# Side-chain replacements in a minibinder for a Listeria methyltransferase

The target is methylated-DNA--[protein]-cysteine S-methyltransferase from Listeria.

Target sequence: MTRSIFTSPIGPIYLNIENGRLTGLSYESFMHSSNSETETDFLTKQLTFTQLEEYFQGTRLEFDLPWQLSEGTDFQKRVWRMLDKIPYGEVWSYQDVAQKLGDVHAVRAVGQANRKNPLPIILPCHRVIGKNGRLVGYNGHEIDKKEWLLNHELQHFHF

Starting binder sequence: MSEEQRRRYEEANVLAEELKKEILPGQERVQKIESDEERRAALIEAYKKIKRYKEIIEIMRAI

The two are predicted to dock like this:
Amino acid sequence: MTRSIFTSPIGPIYLNIENGRLTGLSYESFMHSSNSETETDFLTKQLTFTQLEEYFQGTRLEFDLPWQLSEGTDFQKRVWRMLDKIPYGEVWSYQDVAQKLGDVHAVRAVGQANRKNPLPIILPCHRVIGKNGRLVGYNGHEIDKKEWLLNHELQHFHF
Amino acid sequence: MSEEQRRRYEEANVLAEELKKEILPGQERVQKIESDEERRAALIEAYKKIKRYKEIIEIMRAI
Repeated sequence: MTRSIFTSPIGPIYLNIENGRLTGLSYESFMHSSNSETETDFLTKQLTFTQLEEYFQGTRLEFDLPWQLSEGTDFQKRVWRMLDKIPYGEVWSYQDVAQKLGDVHAVRAVGQANRKNPLPIILPCHRVIGKNGRLVGYNGHEIDKKEWLLNHELQHFHF
Repeated sequence: MSEEQRRRYEEANVLAEELKKEILPGQERVQKIESDEERRAALIEAYKKIKRYKEIIEIMRAI
């Protein structure tokens, strides 16, 4: 297990890499120390750093990283994989996501799953908005980061 | 391309260009709004215009 920190315009980003796959991205420190890094973990770390750097510079619109969903319910994983389908320069509502999953009654559960996304930015939970078209989150820090990412993508969107 | 297809393409292109002109200045203006609630609402409105623009481009592609 490899843990690493990427310095970003929105603060430190804490990465978790297991068996050569990106399994976690967090804005909060994981308090565990990492073991010795394997070669495949190192390569995934370097690739992740490169792509995050390009994303924050506005030159990368899509990620191509070996990520893995190691935890979560089957429903949560369905939501998180659906997030991967939201294009750069677009936003979907929670209702849109629920509809695409085939369960229009799951809107609240989609919101809960979206909050627990283990790979924000890579799986773009920030591109999901409330049914009234408003930014929603559980606290001000989450809303501020969501706004920052959406504004960043708007500024670099190509027609 | 038929004359009708060309007309439809040109009409769609005019609409797309008008939306583009609204989106570009809106991007800069959104960043200057001091109220958090107003700025966030304006940001989402910009994304709605981008979605509309993309829909028009898909219509043009189908022509």

Every structure and binding effect described here is computed, and none is measured.

## Binder helices 1 and 2

Q: With the starting binder as the parent sequence, is L43→S + Y47→F + K54→R predicted to mature affinity?

A: No, predicted affinity erodes. Binder L43 lies against target E147, L150, N151 and L154, whereas serine only hydrogen-bonds to N151. F47 keeps the ring contacts but, lacking a hydroxyl, loses the hydrogen bonds to the target backbone at L150 and L154. R54 retains the salt bridge to target E90. The losses at 43 and 47 are plausible causes, though this mutant cannot separate them.

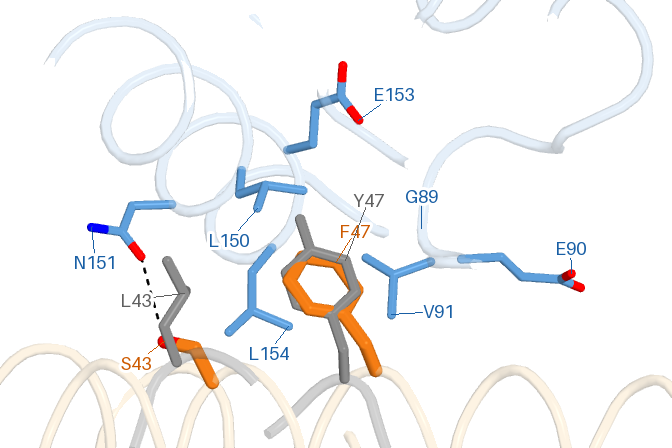
Y47→F and L43→S near target L150, N151 and L154, with old side chains gray, new ones orange and target residues blue. The close-ups each come from a single predicted structure, whose polar contacts are dashed; some don't hold up in repeat predictions, and the text doesn't count them.

Q: Is L24→F expected to be beneficial, detrimental or neutral?

A: Neutral in the prediction, so the parent sequence stays. Leucine and phenylalanine both rest against target F159. Binder I50 gains contact with F159, while binder Q27 loses its hydrogen bond to target L154 and binder Q31 leaves target Q155. The larger side chain seems to add little overall.

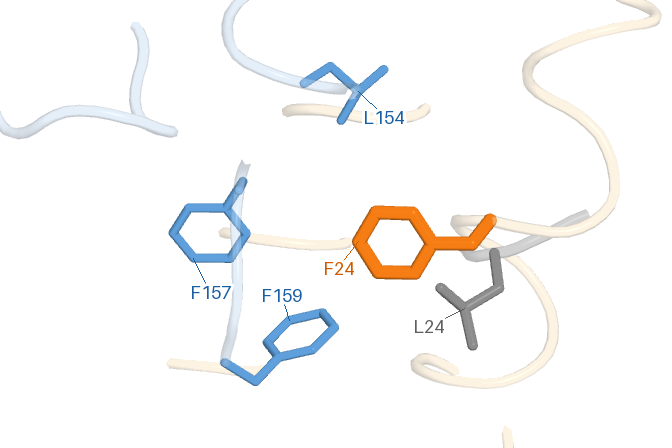
L24→F with target L154, F157 and F159.

Q: Does R39→W raise, lower or preserve modelled binding?

A: It lowers modelled binding. Tryptophan touches target E147 and N151 but cannot reproduce arginine's salt bridge to E147. Neighbouring binder R40 also loses its bridge to target D144 and its contact with L135. This acidic patch appears to prefer a positive charge to an aromatic ring.

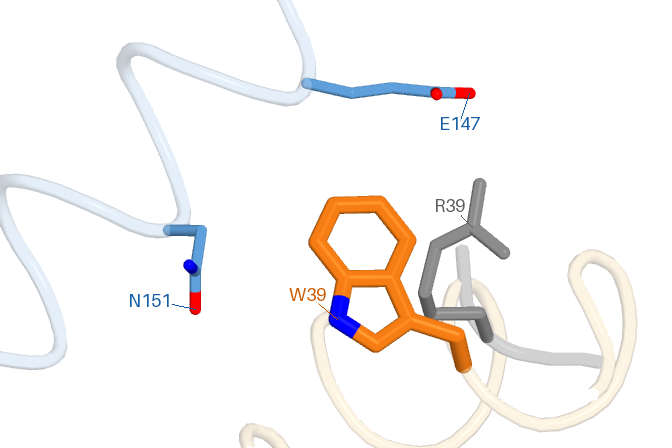
R39→W beside target E147 and N151.

Q: Which way does predicted binding move with K20→R + R39→F + L43→K?

A: Sharply downward, and the mutant cannot be placed reliably on the target. It gives up the charge that pairs with target E147 and puts lysine where leucine meets target L150 and L154. Burying a charge there is probably costly, but the individual effects are unresolved.

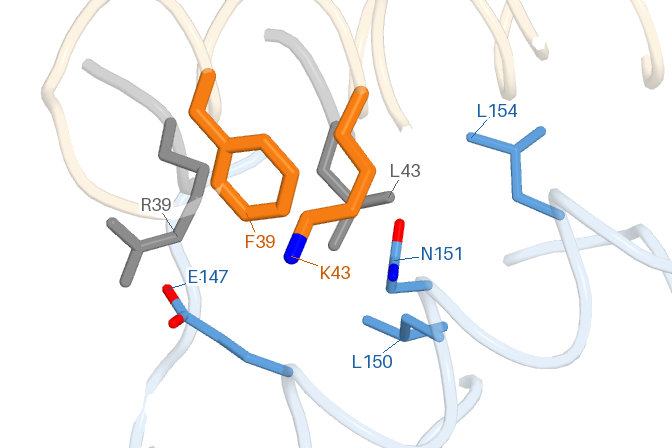
L43→K and R39→F with target E147, L150, N151 and L154.

## Around target L135 and N151

Q: Does K21→G + Q31→N + I44→M count as affinity-maturing in the model?

A: Yes, modelled affinity matures, and this mutant becomes the parent sequence. Where binder Q31 simply leans on target Q155, the shorter asparagine hydrogen-bonds to N151 and Q155. Flexible M44 keeps isoleucine's contacts with target I129, G133 and L135 and also reaches R134. Binder position 21 has no lasting target contact either way. The new hydrogen bonds or the fit against the loop may help, but no replacement can be credited alone.

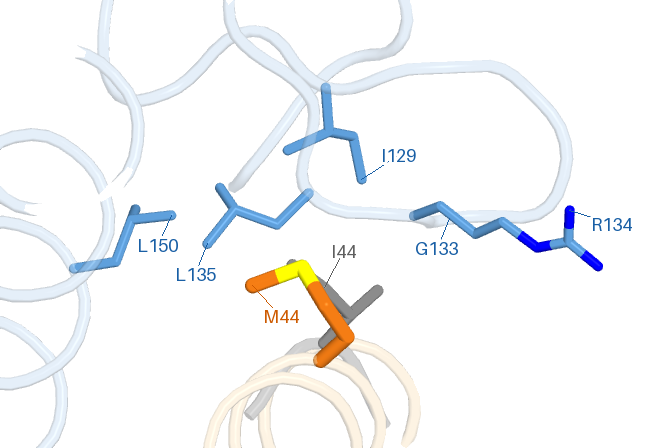
I44→M against target I129, G133, R134 and L135.

Q: Which label fits the prediction for V30→L + L43→Y + Y47→H: beneficial, detrimental or neutral?

A: Strongly detrimental, with no dependable bound structure predicted. In the parent sequence, V30 only grazes target N151 and L154, while L43 and Y47 both cover target L150 and L154. Tyrosine may crowd position 43, and histidine may be too short to do tyrosine's job at 47.

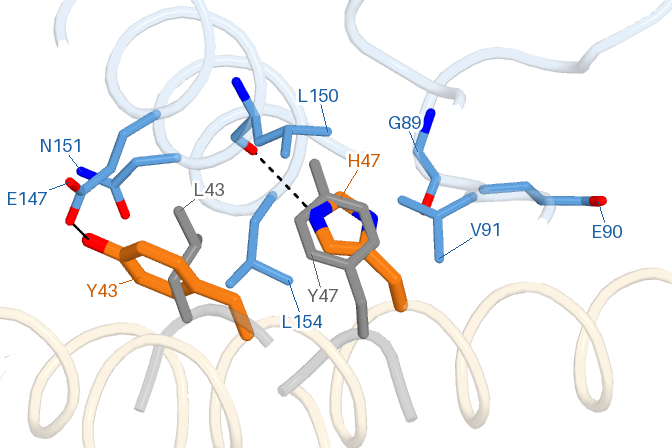
Y47→H and L43→Y with target G89, V91, L150 and L154.

Q: Is binding expected to rise, fall or hold with K20→P + I23→M + L43→Q?

A: It is expected to fall steeply. The mutant's placement is uncertain, so its contacts are unknown. Binder K20 and I23 normally meet target F159. Proline could distort binder helix 1 there, and glutamine brings a polar amide to a site that borders target L150 and L154.

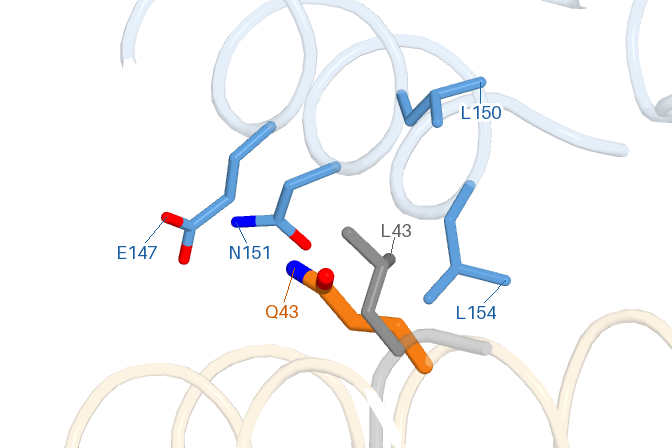
L43→Q laid onto the parent's pose, near target E147, L150, N151 and L154.

Q: In which direction does L43→S + Y47→F + I50→L shift computed binding?

A: Downward. S43 holds no stable target contact, and F47 again lacks the hydrogen bonds to the backbone of target L150 and L154. Binder Q27 and N31 lose hydrogen bonds too. L50 extends from target F157 to G89 and F159, apparently without making up the difference.

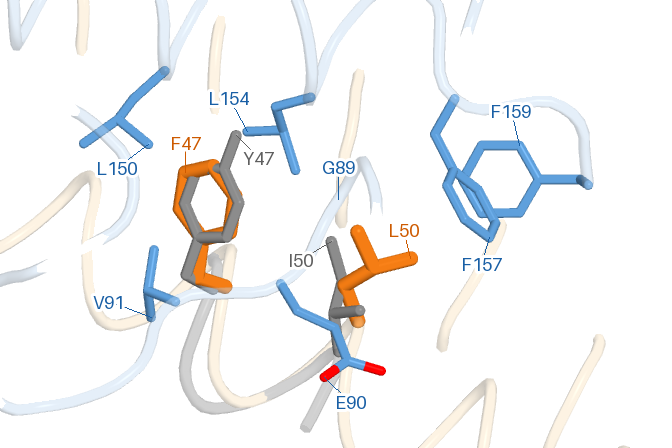
Y47→F and I50→L among target G89, V91, L154, F157 and F159.

## The target's acidic residues and their neighbours

Q: Would R39→Q be predicted to mature affinity?

A: No, predicted affinity erodes severely. The salt bridge to target E147 disappears, and neutral glutamine finds no steady partner. A new bridge from binder K51 to target D96 does not rescue the mutant. This lone replacement suggests that the charge at 39 matters greatly; tryptophan may have cost less because it still touched the target.

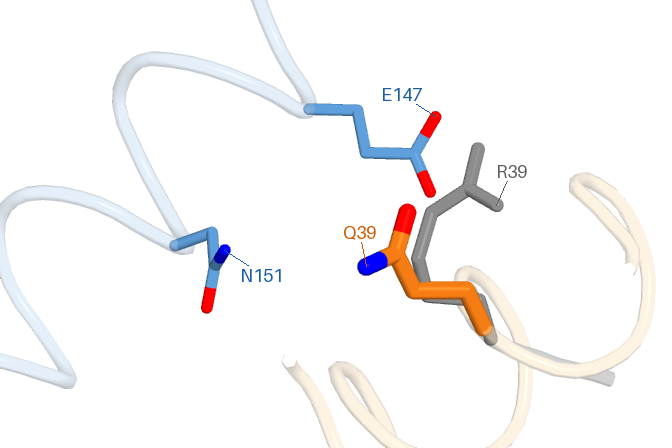
R39→Q near target E147 and N151.

Q: Does the model class K54→N as beneficial, detrimental or neutral?

A: Neutral, and the parent sequence keeps K54. Lysine contacts target F157 and forms a salt bridge with E90, while asparagine hydrogen-bonds to E90 instead. A neutral polar partner seems sufficient here, so salt bridges are not all equally valuable.

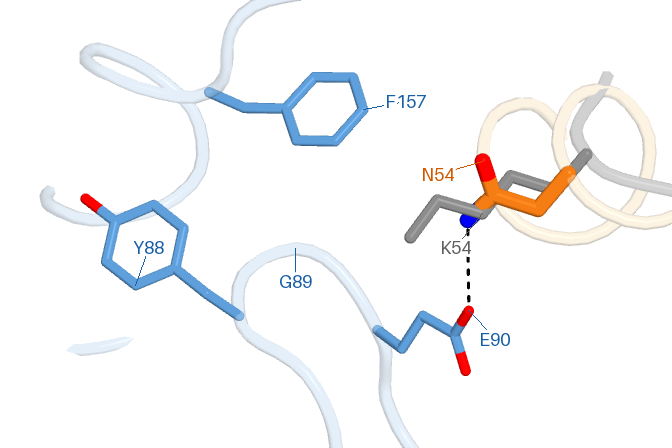
K54→N with target Y88, E90 and F157.

Q: Does I23→V + N31→M + R40→M raise, lower or preserve predicted binding?

A: It lowers predicted binding greatly. M40 still touches target L135 and E147 but loses arginine's contact with I143 and its salt bridges to D144 and E147. M31 meets target N151 and Q155 without hydrogen bonding, and V23 stays on target F159. Stripping polar interactions is the likely cost, though its division among the replacements is unknown.

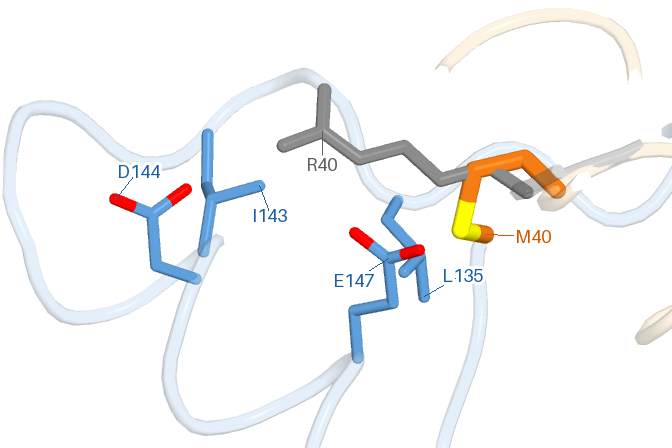
R40→M beside target L135, I143, D144 and E147.

Q: Where does modelled binding go with I23→L + Y47→Q + I50→A?

A: Far downward, and the binder sits differently on the target. Q47 hydrogen-bonds to the backbone of target G89 and V91 but abandons L150 and L154. A50 loses target F157 and only brushes F159, which binder L23 still contacts. Shrinking positions 47 and 50 plausibly removes hydrophobic bulk that holds the binder in place.

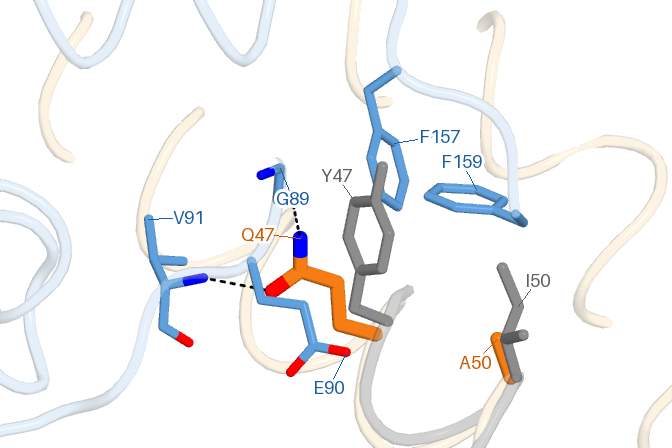
Y47→Q and I50→A, with the old binder laid onto the new pose, near target G89, V91, F157 and F159.

## Along the binder helices

Q: Is P25→E an affinity-maturing replacement in the prediction?

A: Yes, predicted affinity matures, and E25 joins the parent sequence. Neither residue makes a sustained target contact, so contacts do not explain the gain. Proline lacks the backbone NH that helices use for hydrogen bonding, and replacing it may steady binder helix 1.

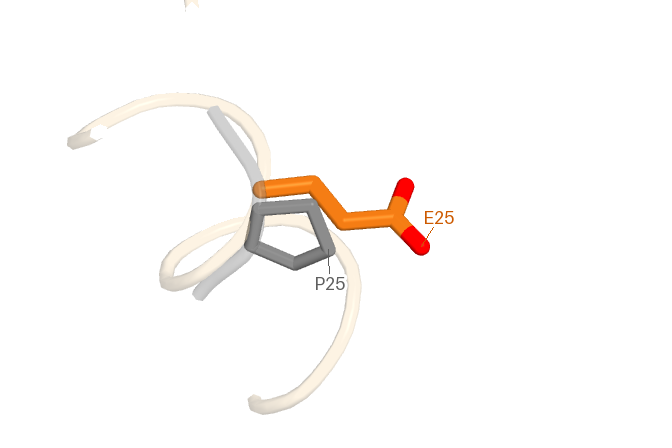
P25→E, with no target residue close enough to be drawn.

Q: Beneficial, detrimental or neutral: what is predicted for L43→F?

A: Detrimental. Phenylalanine keeps target E147, N151 and L154 but loses L150. Binder R40 also loses its close fit against target I143 and E147 and its salt bridge to D144. Hydrophobicity alone seems insufficient at 43, where leucine's shape probably matters as well.

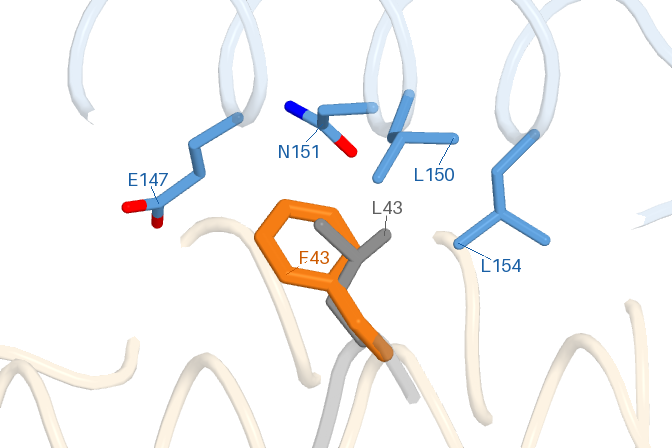
L43→F against target E147, L150, N151 and L154.

Q: Is computed binding raised, lowered or preserved by K20→L?

A: Computed binding is lowered. Both side chains touch target F159, which loses contact with binder L24 and gains it with binder I50. These small shifts do not clearly account for the result.

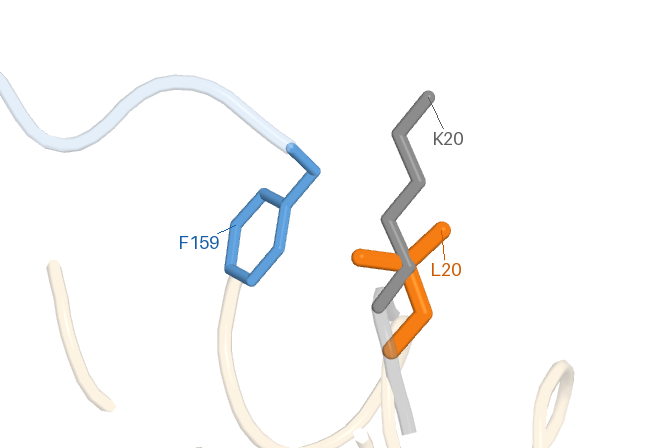
K20→L beside target F159.

Q: Which way does N31→D + R39→Y + M44→F move expected binding?

A: Downward. D31 keeps the hydrogen bond to target N151. Y39 also bonds to N151 and touches target E147, but its salt bridge is gone, as is the one from binder R40 to target D144. F44 trades target L135 for N132. Lost charge pairing would fit the other mutants at 39, although all three replacements may contribute.

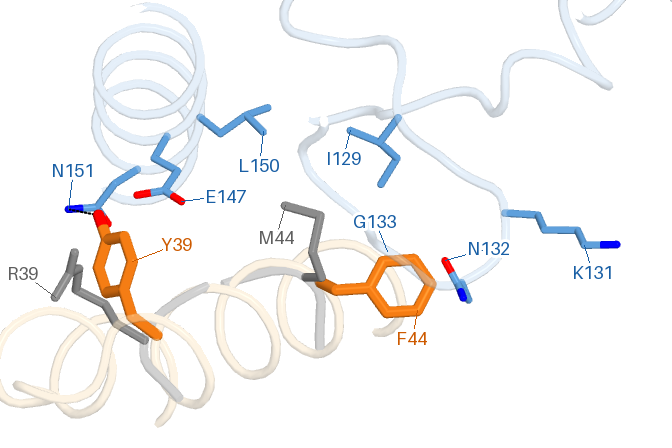
M44→F and R39→Y with target I129, N132, G133, E147 and N151.

Q: Would K20→L + R39→F + L43→F be expected to mature affinity?

A: No, expected affinity erodes drastically, and no trustworthy bound arrangement emerges. K20→L and L43→F are each unfavorable alone, and F39 cannot form a salt bridge with target E147. The penalties probably accumulate.

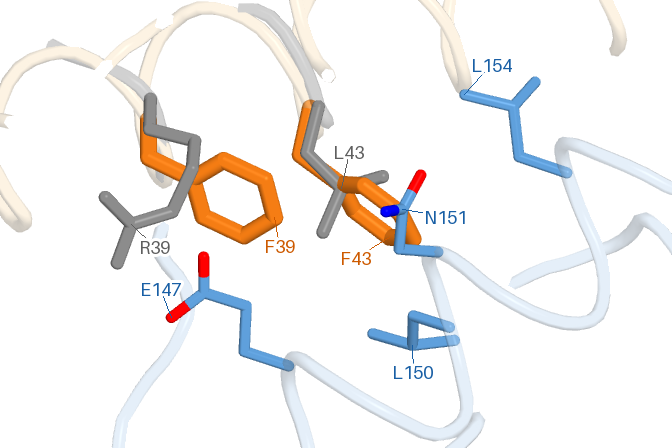
L43→F and R39→F laid onto the parent's pose, near target E147, L150, N151 and L154.

## The target's loops

Q: How does the prediction label I50→L: beneficial, detrimental or neutral?

A: Neutral, so I50 remains. Leucine keeps the contact with target F157 and adds G89. A similarly sized aliphatic residue appears to serve equally well, which points to the other replacements as the trouble in L43→S + Y47→F + I50→L.

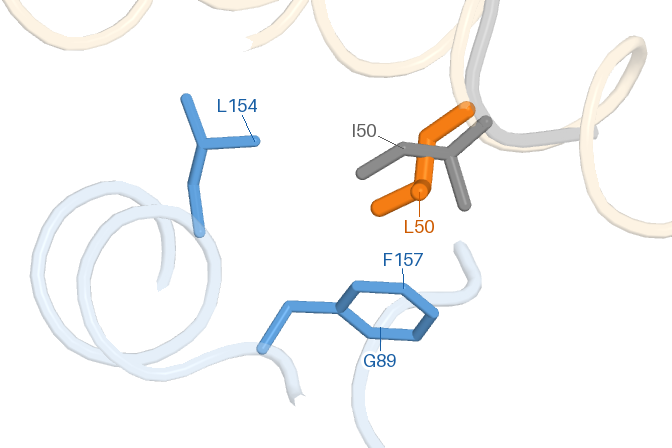
I50→L with target G89, L154 and F157.

Q: Does V30→A + M44→Q + K54→N raise, lower or preserve binding in the model?

A: It lowers modelled binding by a wide margin. Q44 touches target R134 and hydrogen-bonds to the L135 backbone but leaves I129 and G133. A30 loses valine's faint contacts, and N54 merely touches target E90. The bridge from binder R39 to target E147 also goes, along with hydrogen bonds from binder Q27 and N31. Since K54→N alone is neutral in an earlier parent sequence, the other replacements or the combination are likelier causes.

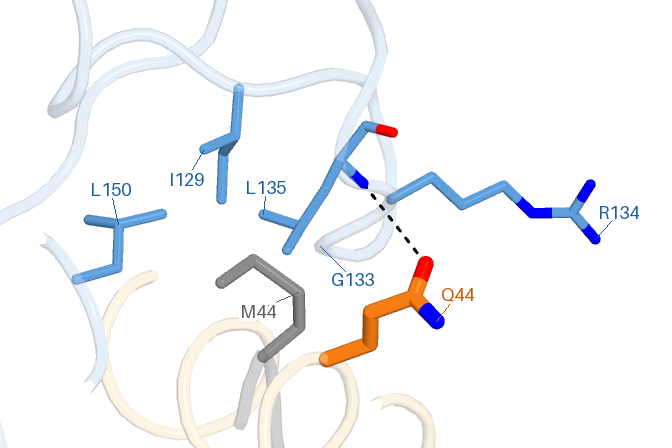
M44→Q beside target I129, G133, R134 and L135.

## The whole interface

The best design carries K21→G + P25→E + Q31→N + I44→M. It is predicted to bind far better than the starting binder, and its interface is modelled with confidence.

Final binder sequence: MSEEQRRRYEEANVLAEELKGEILEGQERVNKIESDEERRAALMEAYKKIKRYKEIIEIMRAI

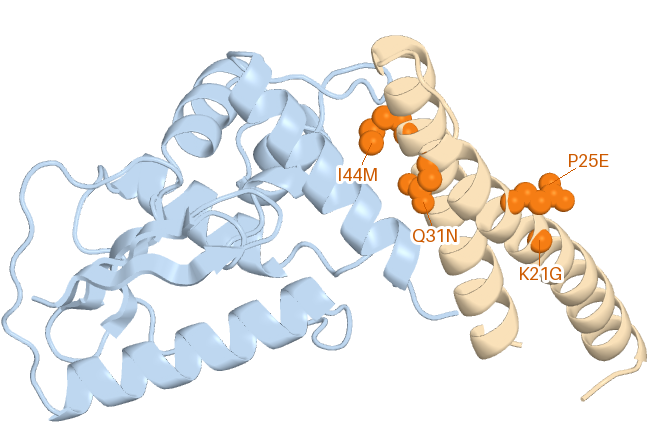
The final complex, with the target pale blue, the binder pale orange and side chains that differ from the start as orange spheres.

The predictions favor a hydrophobic centre on binder helix 2, with L43 and Y47 covering target L150 and L154. Every mutant that replaces L43 fares worse. Tyrosine at 47 supplies both a ring and hydrogen bonds to the target backbone, though it is only ever replaced alongside other residues. Next to this centre, the predictions favor arginines at 39 and 40 facing target E147 and D144, with the most direct evidence for R39.

Around the edge, the favored binder has methionine at 44 against target I129, G133 and L135, and a hydrogen-bonding asparagine at 31 near target N151. Isoleucine or leucine at 50 suits target F157, and lysine or asparagine at 54 suits target E90. Beside target F159, binder position 24 accepts leucine or phenylalanine, while position 20 prefers lysine to leucine.

The predictions argue against removing the arginines' charge, putting polar or aromatic residues at binder position 43, shrinking 47 and 50 together, and leaving proline at 25 within helix 1.